User: The target is the Thoeris anti-defense 2-like domain-containing protein from Oceanidesulfovibrio marinus.

Target sequence: METEPTLVNFEYALGALKEGCRMRRRGWNGLGQYVQMQQPTERSKMTAPYCYLHNTQGGLVPWVPSQGDLFADDWELA

Starting nanobody binder: DVQLQASGGGSVQAGGSLRLSCVASQNISNRLFMGWYRQVPGSQRERVALITTRQILYAGSVEGRFTISRDNAKNSIYLQMNNLKPEDSAVYYCRALRRGDYWGQGTQVTVSS

Backbone model:
């Protein structure tokens, strides 16, 4: 039996992101938006992990968190 | 506060199968994720498999051989491990994350060649 989605603050959202989960804000209006961590490979130009945003246009772009994102309590699995 | 109890470890020959179980003391359907990790002495714990309401993720080394599953009615997650290899030998831990980071006691898996 499924329950309501778990809403968490950014501390726990970041924990899930570091494990490879897709995360979003419930308050985001764009359908299909999510953030996910990218781990670098030997062929990657980036040498450290970073998060990318799947935006409303279907593109994958580096995610720049806002202050609102950092202090939000409405993070959920995407 | 949640308590996690892992079981199902043991000794098997290479190519064998084992099924690990992790029982939670509270409802697991409201967790952000649950998962299995493993550790050999002298190394860091590594993620083996992770399950959420939206995703299942596997380490590359176990993909195709291991299957994580969840039974909310029994407050349990499982790890079916098939085609076991000696390098799969480790202590396996279950983990749950929500408003806390909770780890179970380890269960030893030993695969002999």
């Amino acid at each position: 039996m499924e329950t309501e989605p778990t809403l968490v603050n950014f501390e726990y959202a970041l924990g899930a992101l570091k494990e490879g989960c897709r995360m979003r804000r419930r308050g985001w209006n764009g359908l299909g938006q999510y953030v996910q961590m990218q781990q670098p490979t030997e062929r990657s130009k980036m040498t450290a992990p970073y998060c990318y945003l799947h935006n409303t246009q279907g593109g994958l772009v580096p995610w720049v968190p806002s202050q609102g994102d950092l202090f939000a309590d409405d993070w959920e699995l995407a | 506060d949640v308590q996690l109890q892992a079981s199902g470890g043991g000794s098997v020959q290479a190519g064998g199968s084992l099924r690990l179980s992790c029982v939670a003391s509270q409802n697991i359907s409201n967790r952000l994720f649950m998962g299995w990790y493993r550790q050999v002495p002298g190394s860091q714990r590594e993620r083996v498999a992770l399950i959420t309401t939206r995703q299942i993720l596997y380490a590359g080394s176990v993909e195709g051989r291991f299957t994580i599953s969840r039974d909310n009615a029994k407050n349990s997650i499982y790890l079916q491990m098939n085609n076991l290899k000696p390098e799969d030998s480790a202590v396996y831990y279950c983990r749950a994350l929500r408003r806390g980071d909770y780890w179970g006691q380890g269960t030893q898996v030993t695969v002999s060649s």

All structures and binding outcomes here are computed, not measured.

The first step changes the binder's L to I at position 32 and G to S at position 100. L32 rests against target V8, Y12, A16, M23 and L77, while G100 grazes Y12. Is binding lower or higher afterward?

Model: Lower, as predicted, so the starting design remains the template. The variant cannot be placed reliably. Isoleucine's branching may fit that hydrophobic patch poorly, though either substitution could be responsible.

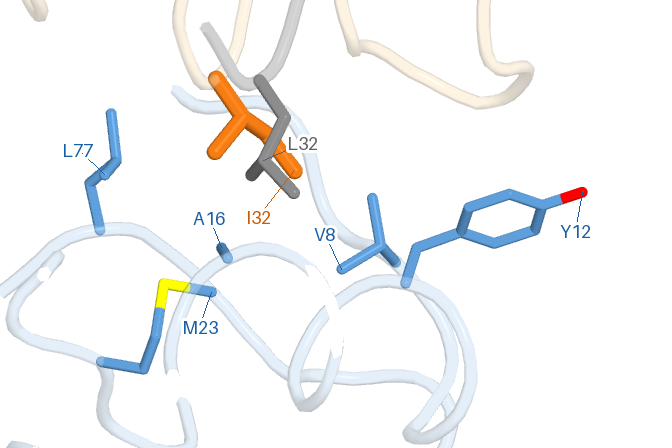
L to I at position 32 amid target V8, Y12, A16, M23 and L77, with the old side chain gray, the new orange and target residues blue. Here and below, any dashes link polar atoms that lie close in one sampled model; the discussion ignores those that don't recur across predictions.

User: Binder L50 touches target E19, while Q55 touches target C21 and R22 and hydrogen-bonds to R22's backbone. Should L to N at position 50 with Q to I at position 55 enhance or reduce affinity?

Model: It is expected to reduce it sharply. With no dependable binding arrangement, the cause stays unclear.

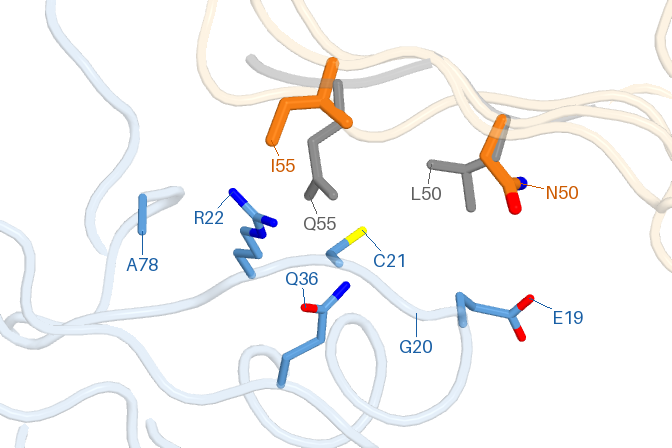
L to N at position 50 and Q to I at position 55, overlaid on the template's pose near target E19, C21 and R22.

User: Binder S29 skims target M1 and T3, and R54 lies against target L77 and A78. Does S to R at position 29 with R to Y at position 54 raise, lower or preserve binding?

Model: It preserves predicted binding, so the template stays. R29 grazes target E2, and binder Q55 gains a hydrogen bond to target G20's backbone. Y54 keeps arginine's neighbors, suggesting that contact needs no charge.

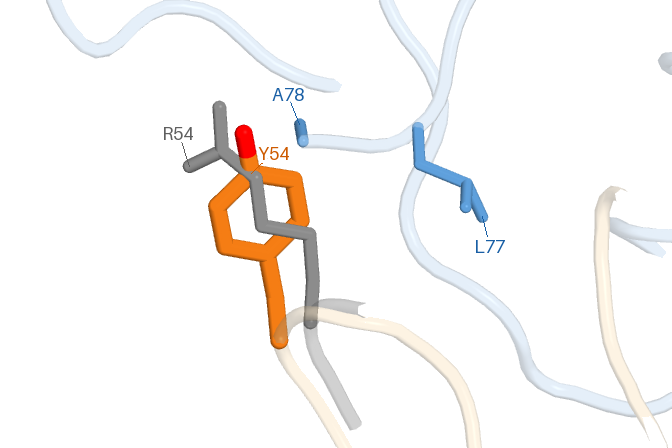
R to Y at position 54, beside target L77 and A78.

User: Binder R99 just reaches target Y12. Is binding lower or higher after R to N at position 99?

Model: Neither in the prediction, and the template stands. N99 only brushes target V8 and Y12, probably too lightly to matter.

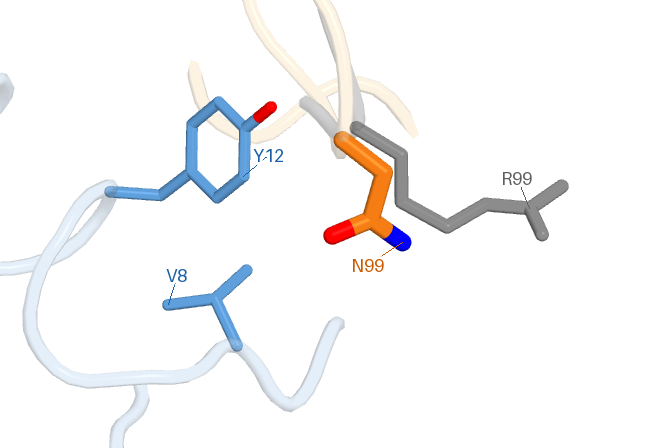
R to N at position 99, near target V8 and Y12.

User: Binder R98 leans on target T6. Is R to G at position 98 likely to enhance or reduce affinity?

Model: It is expected to enhance it, and becomes the template. G98 skims target V8 and Y12, binder L97 now meets target G15, and binder G100's backbone hydrogen-bonds to Y12. A small, flexible residue may let this loop, CDR3, settle closer.

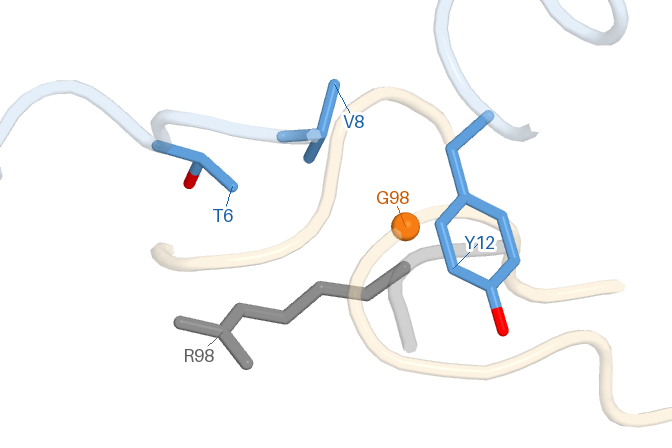
R to G at position 98, with target T6, V8 and Y12.

User: Binder L50 contacts target E19, and R99 grazes target T6, V8 and Y12. What does L to W at position 50 with R to W at position 99 do to binding?

Model: It greatly lowers predicted binding and is dropped. No trustworthy pose emerges; either tryptophan may be too bulky.

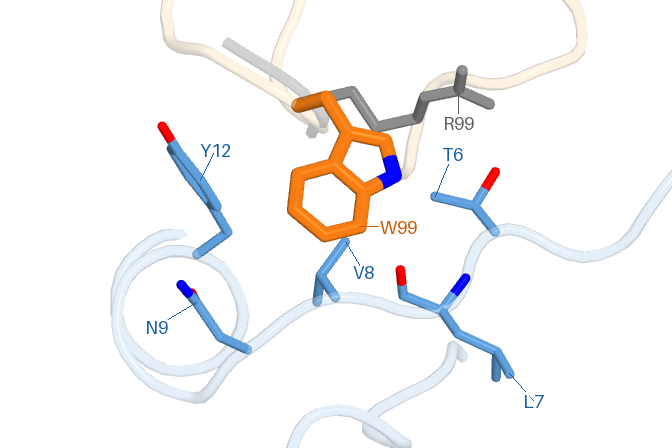
R to W at position 99, near target T6, V8 and Y12.

User: Binder R54 touches target A78, and Q55 still engages target C21 and R22. Is binding lower or higher after R to V at position 54 and Q to E at position 55?

Model: Essentially the same, as modelled, so neither is kept. V54 merely skims target L77 and A78, and E55 skims C21 and R22 without the backbone hydrogen bond. Those contacts seem dispensable here.

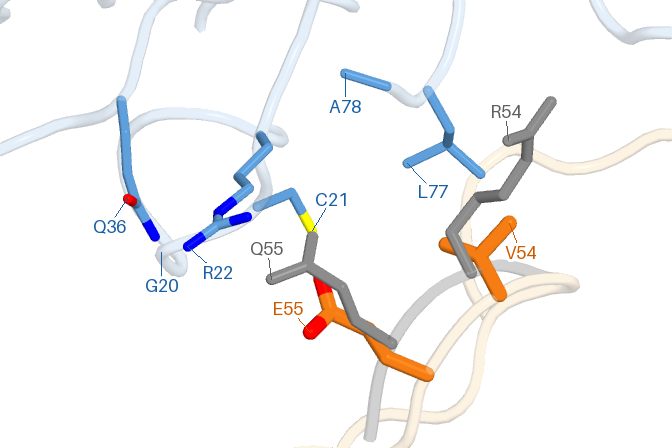
R to V at position 54 and Q to E at position 55, near target C21, R22, L77 and A78.

User: Binder R31 lightly touches target T6. Should R to F at position 31 enhance or reduce affinity?

Model: Enhancement is expected, and F31 joins the template. It too hardly reaches T6, so the effect may be indirect. Binder L97 gains contact with target A16 and binder R99 hydrogen-bonds to target L7's backbone, while G100's bond to target Y12 disappears.

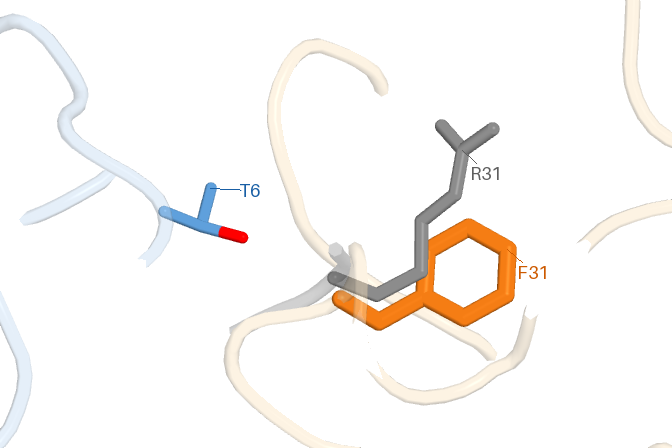
R to F at position 31, beside target T6.

User: Binder N30's backbone hydrogen-bonds to target T6. Does N to T at position 30 raise, lower or preserve binding?

Model: It preserves computed binding, leaving the template unchanged. T30 makes the same bond, presumably because it needs only the backbone.

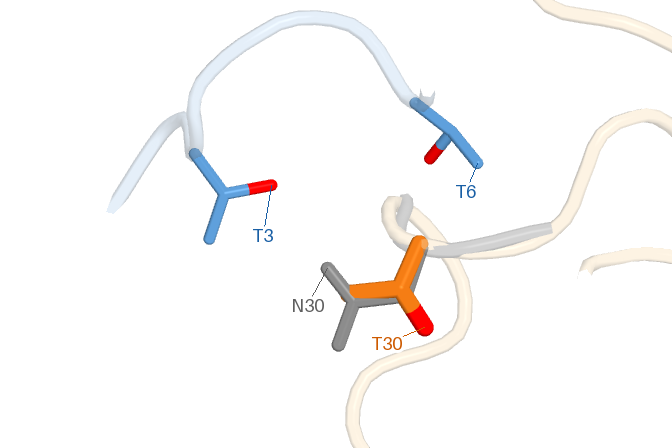
N to T at position 30, near target T3 and T6.

User: At that same contact with target T6, is binding lower or higher after N to M at position 30?

Model: Neither, by prediction, so N30 stays. The backbone bond persists, and binder G100 regains its bond to target Y12. The side chain again seems unimportant.

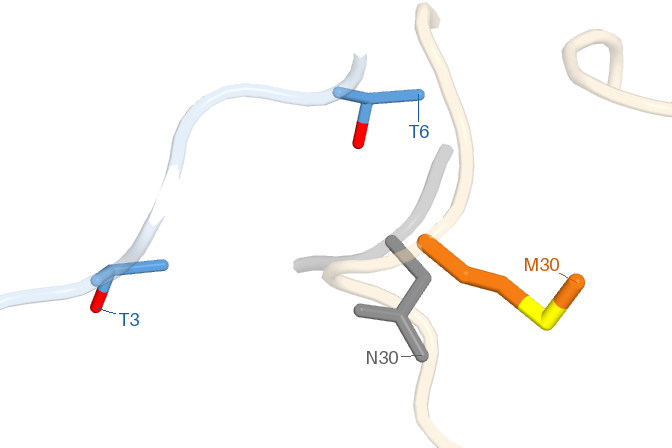
N to M at position 30, near target T3 and T6.

User: Binder L57 rests on target G20. Should L to H at position 57 enhance or reduce affinity?

Model: It is expected to do neither and is not kept. H57 only grazes G20, and binder L32 and Q55 lose contact with target T6 and C21, respectively. A new hydrogen bond from binder R54 to target A78's backbone may compensate.

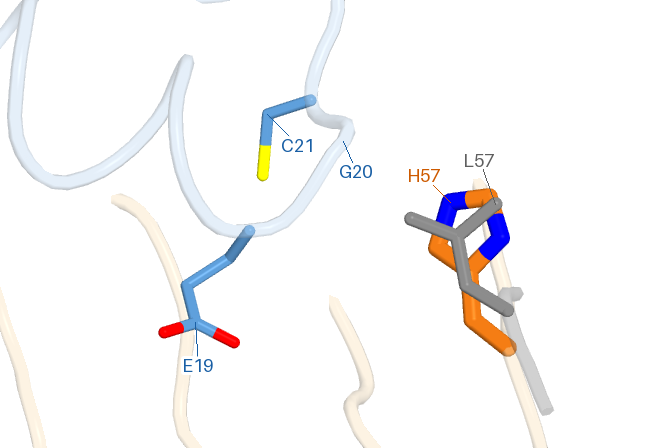
L to H at position 57, with target E19, G20 and C21.

User: Binder F33 sits against target A16 and E19, and R54 against target A78. How does F to Y at position 33 with R to P at position 54 affect binding?

Model: It lowers predicted binding steeply, so the template holds. Y33 keeps A16 but loses E19, and P54 scarcely reaches A78. Binder L97 leaves target G15 and A16, while L32 trades target T6 for L77. The added hydroxyl may disturb packing, or proline may distort its loop.

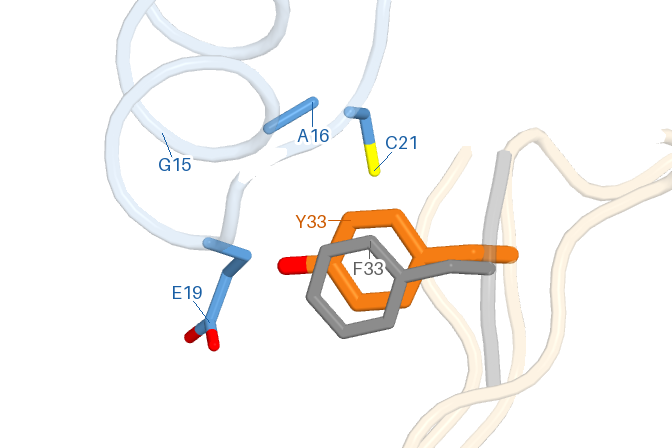
F to Y at position 33, among target G15, A16, E19 and C21.

User: Binder F31 brushes target T6. Is binding lower or higher after F to D at position 31?

Model: Lower, as computed, so F31 stays. D31 also brushes T6, but binder L32, Q55 and L97 lose contact with target T6, C21 and A16, respectively. An aromatic residue may support the loop's shape better than a charged one.

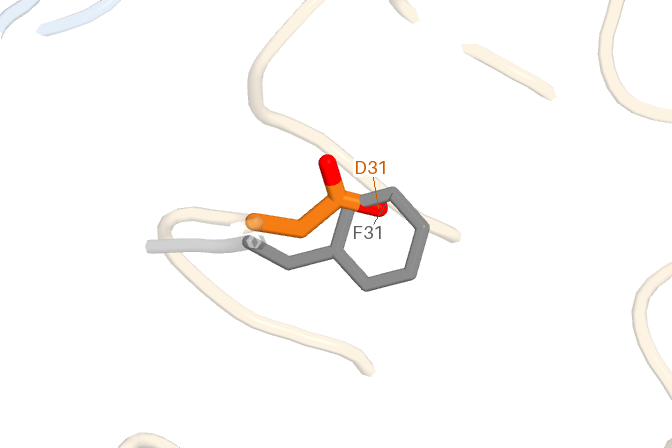
F to D at position 31, with no target residue near enough to draw.

User: Binder L57 lies on target G20, and G100 skims target Y12. Should L to R at position 57 with G to Y at position 100 enhance or reduce affinity?

Model: A large reduction is expected, and both are discarded. The new residues keep those contacts. Binder Q55 loses its hold on target C21 and R22, while R54 hydrogen-bonds to target A78's backbone. These shifts do not readily explain so large a drop.

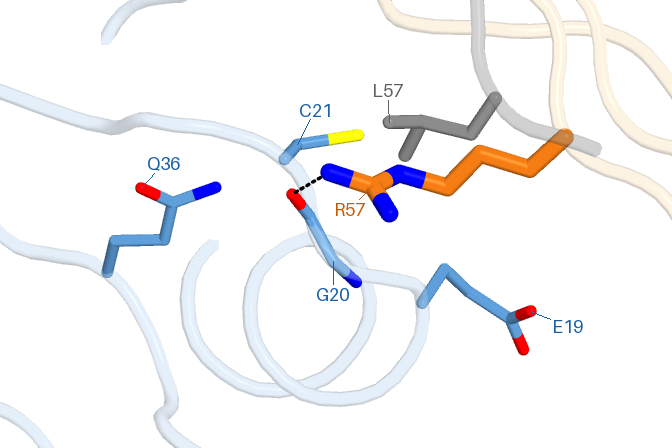
L to R at position 57, near target E19, G20, C21 and Q36.

User: Binder L57 touches target G20, and R99 hydrogen-bonds to target L7's backbone. Does L to F at position 57 with R to N at position 99 raise, lower or preserve binding?

Model: It raises predicted binding, and both enter the template. F57 covers target G20 and C21, while N99 keeps the L7 bond and nestles against target V8. Binder S29's backbone bonds to target T6, though Q55 loses packing against target C21 and R22. A flat ring may suit the exposed backbone at G20. N99 alone was neutral in an earlier template, but its share here is unresolved.

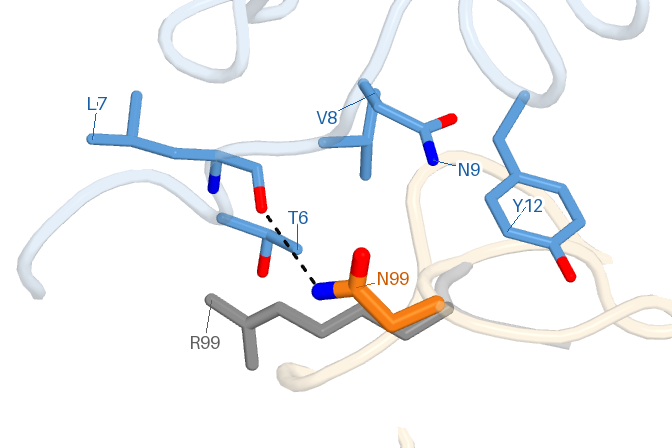
R to N at position 99, near target T6, L7, V8 and Y12.

User: Binder L50 meets target E19, and T52 meets target L77. Is binding lower or higher after L to G at position 50 and T to D at position 52?

Model: Higher, as modelled, making this the template. G50 has no persistent contact, and D52 lies against target C21. Binder F33 shifts from target A16 to C21, while L32 gains target A16 and L77. Binder S29's bond to target T6 and R54's packing on target A78 are lost. Removing leucine may give neighbors room to settle, but neither substitution is isolated.

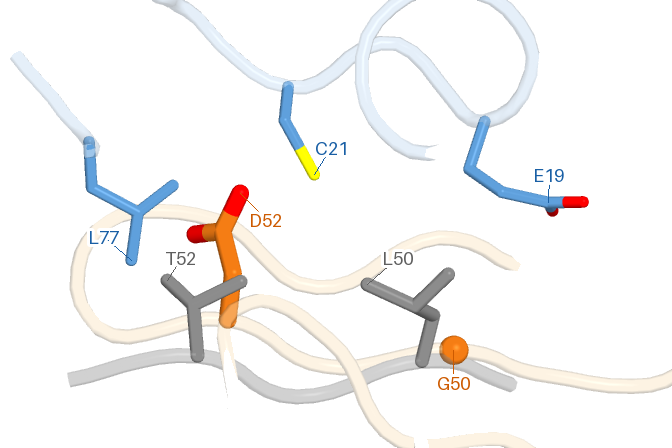
L to G at position 50 and T to D at position 52, with target E19, C21 and L77.

User: Which design is best overall, and what does this target want?

Model: The latest template, predicted to bind far better than the start, carries F31, G50, D52, F57, G98 and N99: DVQLQASGGGSVQAGGSLRLSCVASQNISNFLFMGWYRQVPGSQRERVAGIDTRQIFYAGSVEGRFTISRDNAKNSIYLQMNNLKPEDSAVYYCRALGNGDYWGQGTQVTVSS

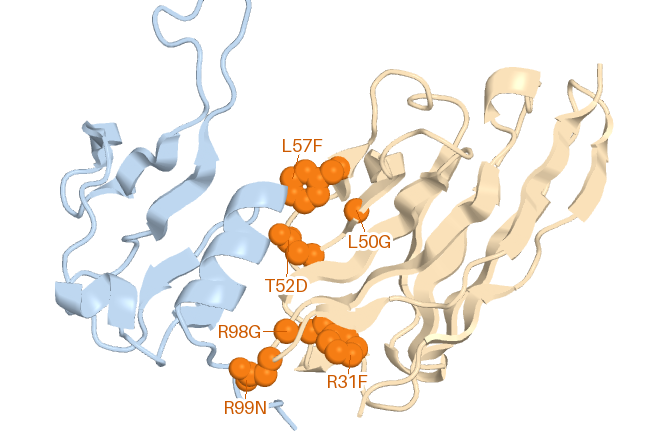
The final complex, with the target pale blue, the binder pale orange and altered side chains as orange spheres.

The predictions favor hydrophobic packing beside a charged anchor. Binder L32 covers target V8, A16, M23 and L77, F33 meets target E19 and C21, and L97 rests on target G15 and A16. Target E19 takes salt bridges from binder R47 and R95 and a hydrogen bond from Y37, although no step varies these.

Around that core, they favor phenylalanine at binder position 31 and glycine at 98, plus two pairings: aromatic F57 with polar N99, and tiny G50 with acidic D52. Position 30 bonds through its backbone and tolerates different side chains.

They disfavor aspartate at 31 and, with blame unresolved within each pair, I32 with S100, N50 with I55, W50 with W99, Y33 with P54, and R57 with Y100.